# Varying a minibinder against an HPt domain-containing protein

The target is an HPt domain-containing protein from Cytophagales.

Target sequence: MDFSYLNSISDGDLDFVQQFVSTFENNTANIVASMKKAYENGSKDDLKKLAHQLKPSLQMLELETLQISVDIQDDPEAATAETIAAIEKDCLDAVVALKAEYNL

Starting binder: SRLEFIRRLLRRAMREHAEFAASSAEETADGGSTPELKPADRNVVNFYDLLIDRLESRIAKVIAAM

Backbone model:
């Protein structure tokens, strides 16, 4: 994960960073929860739509699981319990890293 | 220069914002309904609006300090 983009935008404004982190955490947690439900229900169309919604958040922080979301958007069979868990872990680890970096 | 760099970040954010909004409208327009952003897609668009507003504020501050 690369902090340089967020550093360039925030320029030391911790209120902005807090808002960014809170928005990222809420958006990714909601989408991941919906992906788990769609996977359990076999809802392939929903998996594609949820992967599309998730991509900008992963791309903003250049998270390594971005490619998994691209793959699921192209082919929902790429969504497995393991790939969804990897995305979830990456997002949760990102929140922890952001909070540690900016002393939130 | 710092100003040129920040302006480049703003252009990137604006381009990505427009591309996501267009892609989301296209994906939700099936079935002939009026293209309207889903709530989750609107949250991502609002996230881009936050970034753009911040970058514009930074540009104004840099110019004022020159």
């Amino acid at each position: 994960m690369d902090f340089s983009y967020l550093n360039s935008i925030s320029d030391g404004d911790l209120d902005f960073v807090q808002q960014f982190v809170s928005t990222f955490e809420n958006n990714t947690a909601n989408i991941v929860a919906s992906m788990k439900k769609a996977y359990e229900n076999g809802s392939k169309d929903d998996l594609k739509k949820l992967a599309h919604q998730l991509k900008p958040s992963l791309q903003m922080l250049e998270l390594e699981t971005l490619q998994i979301s691209v793959d699921i958007q192209d082919d929902p069979e790429a969504a497995t319990a393991e790939t969804i868990a990897a995305i979830e872990k990456d997002c949760l680890d990102a929140v922890v890293a952001l909070k540690a970096e900016y002393n939130l | 220069s710092r100003l040129e760099f920040i302006r480049r970040l703003l252009r990137r954010a604006m381009r990505e914002h427009a591309e996501f909004a267009a892609s989301s409208a296209e994906e939700t327009a099936d079935g002939g309904s009026t293209p309207e952003l889903k709530p989750a897609d609107r949250n991502v668009v609002n996230f881009y609006d936050l970034l753009i507003d911040r970058l514009e504020s930074r540009i104004a501050k840099v110019i004022a300090a020159m």

Every structure and binding effect described here is a model's prediction, and none is an experimental measurement.

## Y48→H

Where is the Y48→H variant predicted to land relative to the starting design? Below it.

Y48, on the binder's second helix, rests against the target's P56 and M60. With histidine there, the binder cannot be placed on the target with confidence. The smaller, more polar ring probably covers these nonpolar side chains less well. The starting design remains the running best.

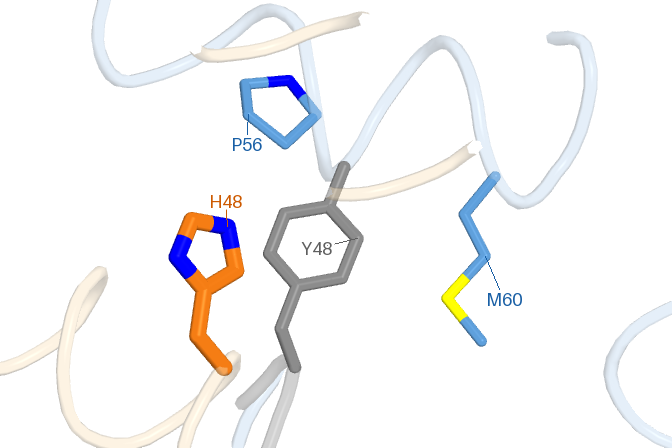
Y48→H beside target P56 and M60, with the old side chain in gray, the new one in orange and the target's residues in blue. Here and below, any dashes link polar atoms that lie close in one sampled model; the description keeps to bonds found in a majority of the models.

## Y48→Q

Which direction does predicted binding move with Y48→Q? Downward.

Glutamine also leaves the binder's placement uncertain. It is flexible and polar, with no ring to lay over target P56 and M60. Together with the histidine result, this suggests that the patch prefers tyrosine's broad aromatic face, and Y48 stays.

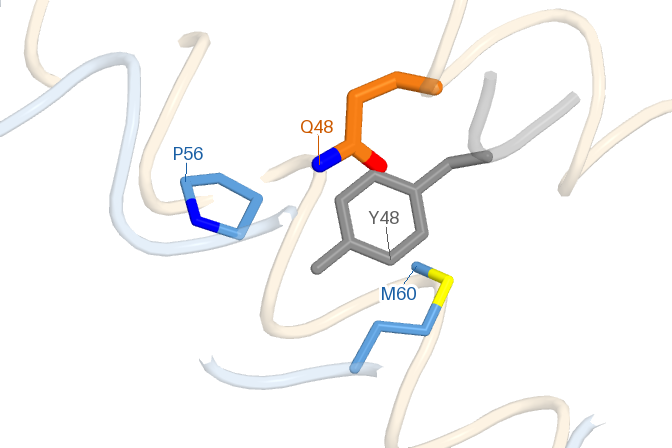
Y48→Q beside target P56 and M60.

## N43→Q

Is the N43→Q variant a predicted improvement over the running best? No, it's on par.

N43, on the binder's second helix, only grazes target N27, while Q43 hydrogen bonds to it through the binder's backbone. Elsewhere, binder F20 trades target P56 for Q53, binder E27 meets target K49, and binder S24 loses its hydrogen bond to target H52. The gains and losses may cancel out, and the change is not kept.

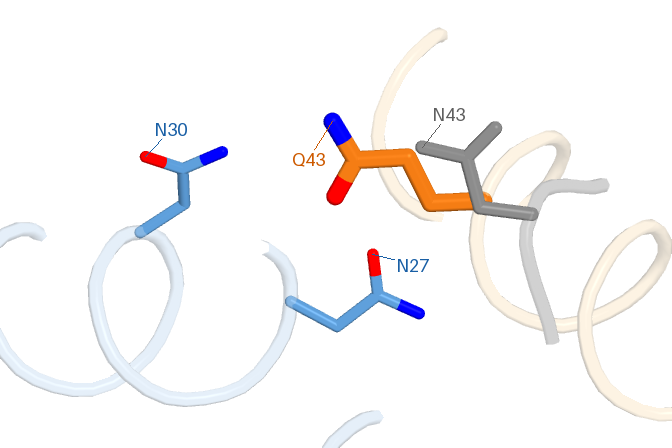
N43→Q near target N27 and N30.

## N43→S

Is predicted binding lower or higher after N43→S? Neither; it is essentially the same.

Serine brushes target N27 as lightly as asparagine does. Binder F20 again picks up target Q53, and binder S24 again loses its bond to target H52. Position 43 seems indifferent among these modest polar side chains, and N43 remains.

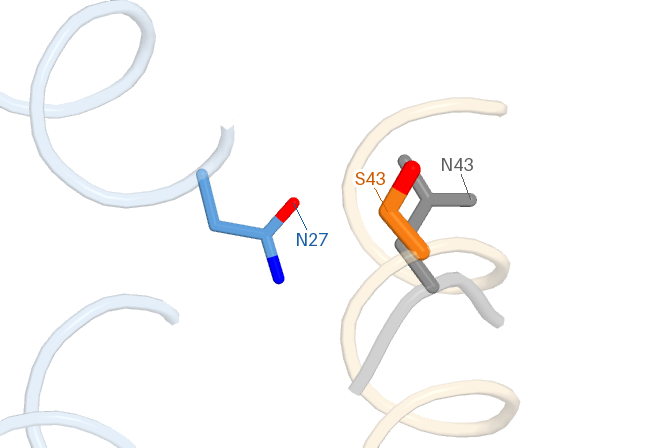
N43→S near target N27.

## L50→N

Where does the L50→N variant fall against the running best in the predictions? Below it.

Binder L50, on the second helix, lies against target F16 and Q19. With asparagine, no dependable bound arrangement emerges. The two side chains are fairly close in size, so the likely problem is a polar amide facing a phenyl ring that suits hydrocarbon. Leucine stays.

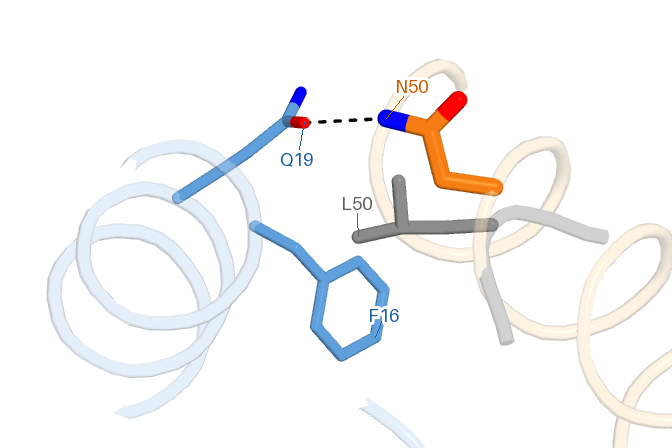
L50→N beside target F16 and Q19.

## R12→V

Which way does modelled binding move with R12→V? Downward.

R12 reaches from the binder's first helix to target Y5, and the valine variant has no reliable placement. Arginine's long chain and flat, charged tip can lie along an aromatic ring. Valine may be too short for that, and it is also less suited to a helix. R12 is retained.

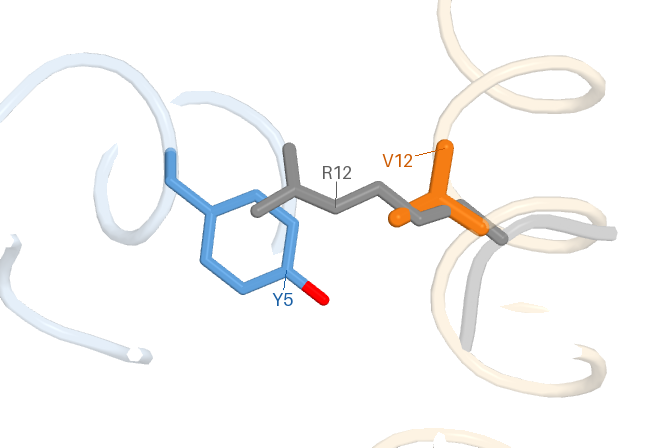
R12→V near target Y5, with the variant laid onto the earlier design's pose.

## F47→K

Is the F47→K variant expected to bind better than the running best? No, it's a step backward.

F47, on the binder's second helix, nestles among target F20, T23 and M60. With lysine, the model is unsure how the proteins meet. Removing a ring and putting a charge into this largely nonpolar site are both plausible costs, and F47 stays.

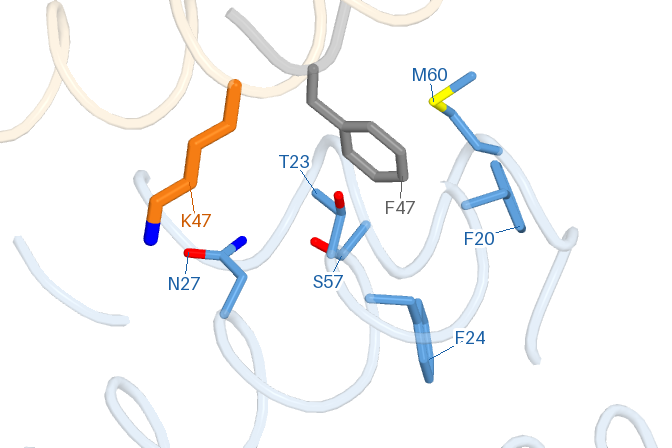
F47→K among target F20, T23, F24, N27, S57 and M60.

## R54→N

Is computed binding lower or higher after R54→N? Lower.

R54, on the binder's second helix, hydrogen bonds to the backbone of target I9 and S10 and forms a salt bridge with target D13. It also lies against those residues and target F16. The asparagine variant yields no trustworthy complex, perhaps because so short a side chain cannot span this site. The starting design is still the running best.

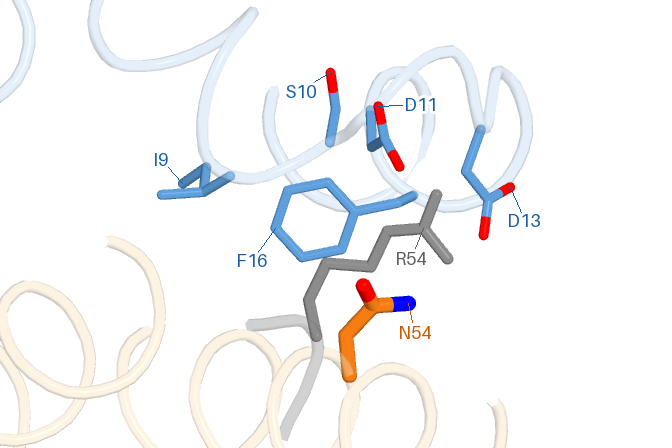
R54→N beside target I9, S10, D11, D13 and F16.

## L50→G

Where do the predictions put L50→G relative to the running best? Below it.

Glycine removes the side chain that meets target F16 and Q19, and the binder's position becomes uncertain. It may also loosen the helix. Since asparagine fares worse than leucine too, lost hydrophobic contact is the simplest shared explanation. Binder L50 remains.

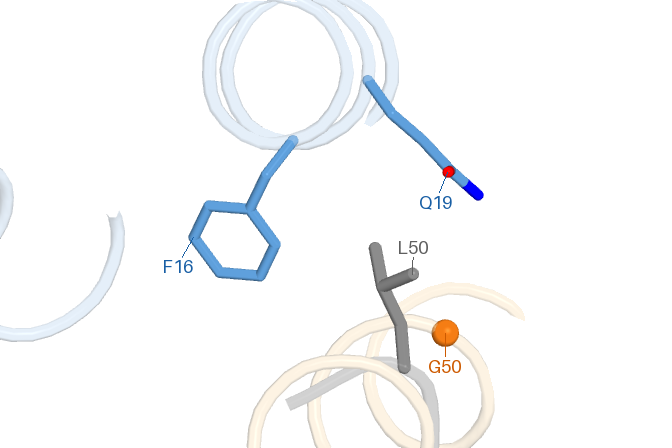
L50→G beside target F16 and Q19.

## R54→H

Which direction does predicted binding take with R54→H? Upward.

Histidine gives up the salt bridge but keeps the hydrogen bonds to the backbone of target I9 and S10, and still sits against target I9, D13 and F16. Elsewhere, binder L9 meets target S8, binder D41 meets target Q53, and binder R58 swaps its packing against target I9 for a hydrogen bond to that residue's backbone.

A ring may supply the bonds at position 54 with less flexibility than arginine and more contact surface than asparagine. This variant becomes the running best.

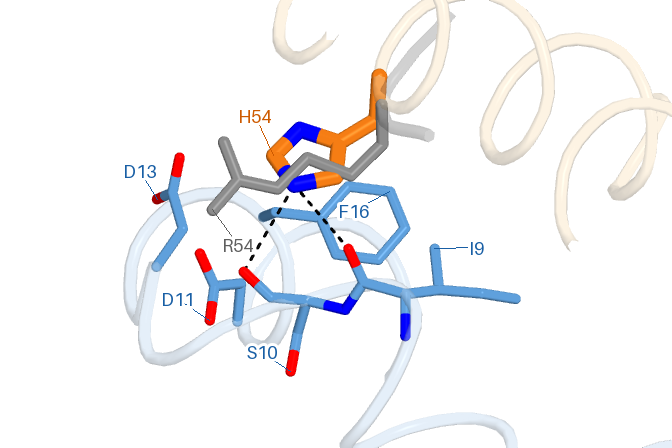
R54→H beside target I9, S10, D11, D13 and F16.

## D41→H

Is the D41→H variant a predicted improvement over the running best? Yes, a large one.

D41, on the binder's second helix, touches and hydrogen bonds to target Q53, whereas H41 bonds to it through the binder's backbone. Binder E27 gains contact with target K49 and hydrogen bonds to target H52 and Q53, while binder F20 loses touch with H52.

The contacts at position 41 alone do not explain so large a gain. Removing the negative charge may help the surrounding interface settle. The change is carried forward with R54→H.

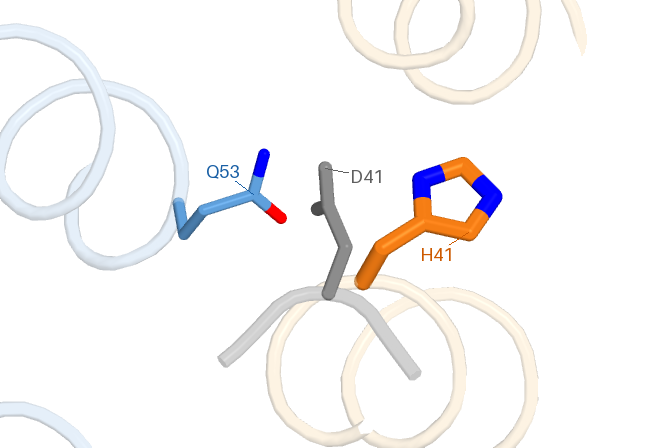
D41→H beside target Q53.

## N43→Y

Is modelled binding lower or higher after N43→Y? Lower.

In the running best, binder N43 rests against target N27 and bonds to it through the binder's backbone. Tyrosine preserves this and also reaches target N30, so the contacts do not account for the drop. Given that glutamine and serine are tolerated in the starting design, a bulky ring may fit this polar spot poorly. N43 stays.

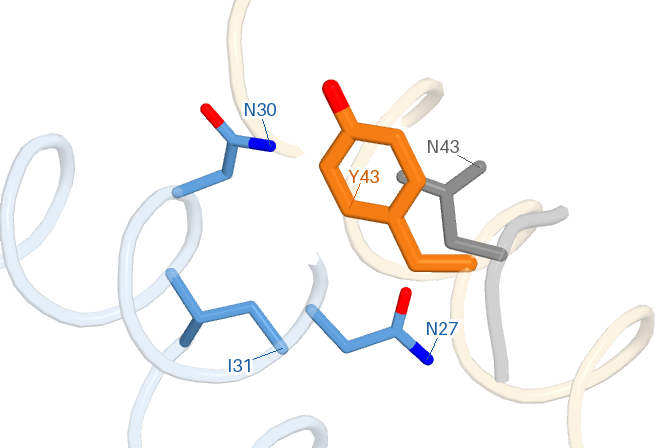
N43→Y near target N27, N30 and I31.

## P39→R

Where is the P39→R variant predicted to land relative to the running best? Above it.

P39, early in the binder's second helix, has no consistent contact with the target, and arginine only skims target N30. The benefit may therefore lie within the binder: proline lacks the backbone NH used in helical hydrogen bonds, while arginine sits comfortably in a helix. The change joins R54→H and D41→H in the running best.

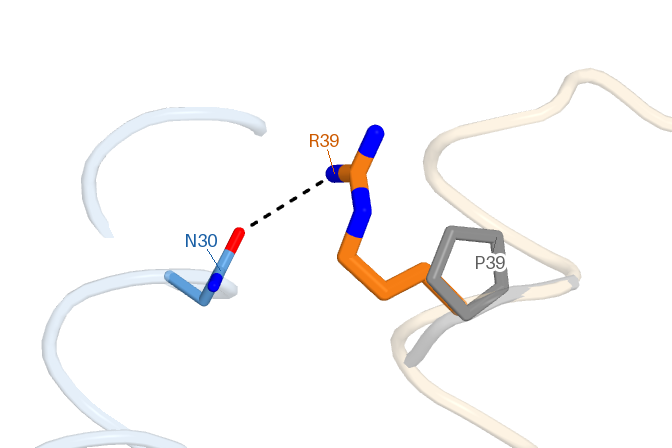
P39→R near target N30.

## E27→L

Which way does computed binding move with E27→L? Nowhere; it stays flat.

E27, on the binder's first helix, touches target K49 and H52 and hydrogen bonds to H52. Leucine loses that bond and lies against target K48 and H52. Binder F20 and S23 gain contact with target H52, as does binder L9 with target Y5, while binder H41 loses its backbone bond to target Q53. New packing appears to offset lost hydrogen bonds, and the change is not kept.

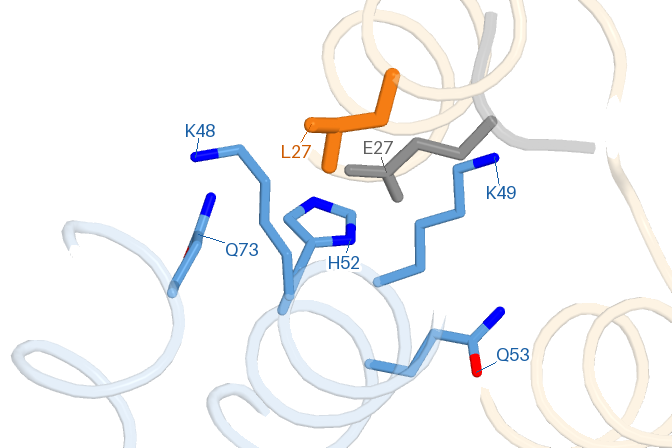
E27→L with target K48, K49, H52, Q53 and Q73.

## L51→I

Is the L51→I variant expected to improve on the running best? No, it's on par.

L51, on the binder's second helix, fits among target I9, F16, F20 and M60. Isoleucine keeps all but F16. Target I9 gains contact with binder L9 and loses packing from binder H54, and binder H41 bonds differently to target Q53. An equally large hydrophobic side chain seems to do much the same job. L51 stays.

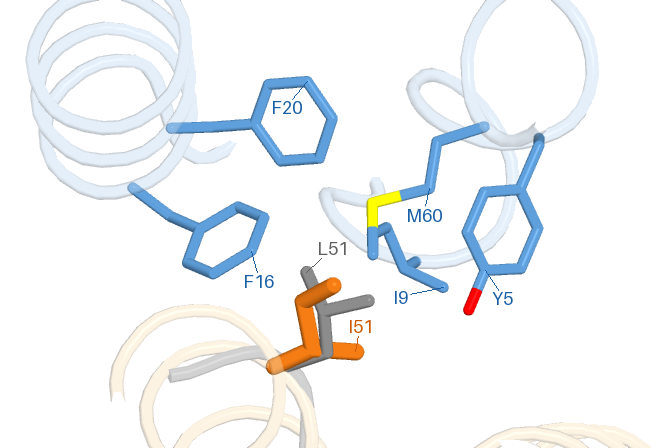
L51→I among target Y5, I9, F16, F20 and M60.

## L37→S

Is predicted binding lower or higher after L37→S? Lower.

L37, near the start of the binder's second helix, presses against target K49, L50 and Q53, which serine hardly reaches. Binder L51 also trades target F16 for Y5. New contacts from binder F20 to target H52 and from the backbone of binder G32 to target K49 apparently cannot replace leucine's nonpolar bulk. L37 is retained.

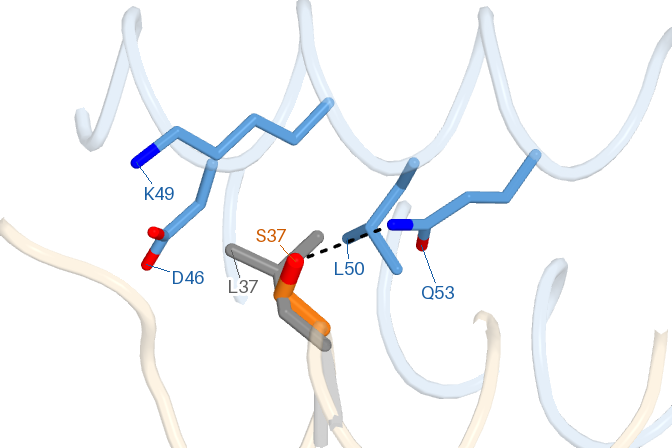
L37→S beside target D46, K49, L50 and Q53.

## A40→N

Where does the A40→N variant stand against the running best in the predictions? On par.

A40, on the binder's second helix, touches target I31 and Q53. Asparagine keeps I31, gives up Q53 and hydrogen bonds to target S34. Binder L9, F20 and S23 gain contacts, while binder E36, H41 and N43 lose some. The new bond seems to be part of an even trade, and A40 stays.

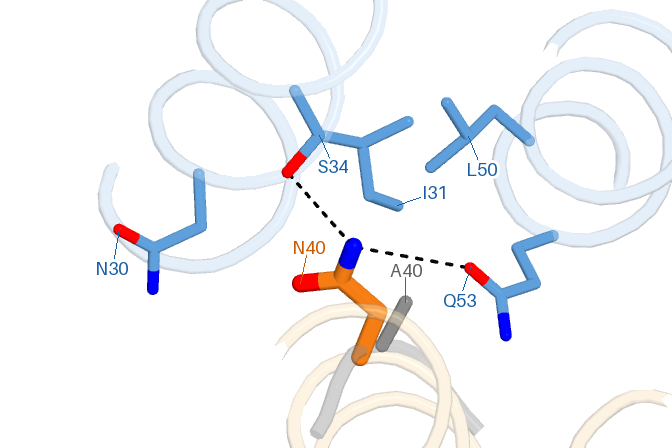
A40→N among target N30, I31, S34, L50 and Q53.

## The overall best: P39→R + D41→H + R54→H

The best design carries these three changes, all on the second helix. It is predicted to bind far better than the starting design, and its interface is modelled with confidence.

Final binder: SRLEFIRRLLRRAMREHAEFAASSAEETADGGSTPELKRAHRNVVNFYDLLIDHLESRIAKVIAAM

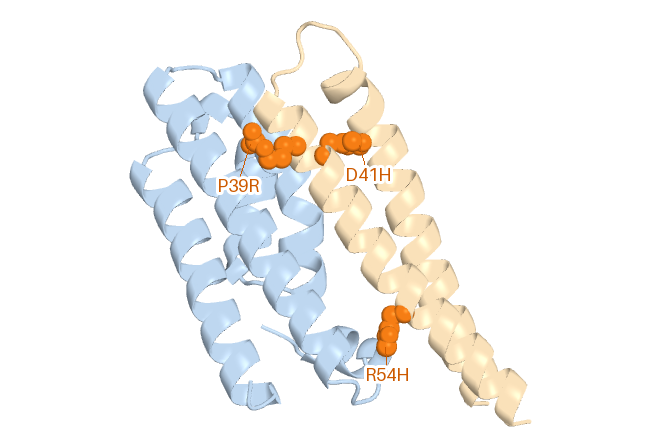
The final complex, with the target in pale blue, the binder in pale orange and the side chains that differ from the start as orange spheres.

## What this target wants from a binder

The predictions favor a hydrophobic face on the binder's second helix, set against target I9, F16, F20, P56 and M60. That means aromatic side chains at binder F47 and Y48, leucine at 50, and leucine or isoleucine at 51. Binder L37 extends this face toward target K49, L50 and Q53. On the first helix, the long R12 is preferred over valine beside target Y5.

Around that core, the predictions favor histidine at binder position 54, where it bonds to the backbone of target I9 and S10, and histidine over aspartate at 41, beside target Q53. Binder R58 adds a salt bridge to target D11, though no variant tests it. At binder position 39, arginine is favored over proline, probably for the sake of the helix.

There is some freedom elsewhere on the binder: glutamate or leucine at 27, alanine or asparagine at 40, and asparagine, glutamine or serine at 43. The predictions argue against smaller, more polar or charged replacements on the hydrophobic face, asparagine at 54, and a bulky tyrosine at 43, even though it adds a contact.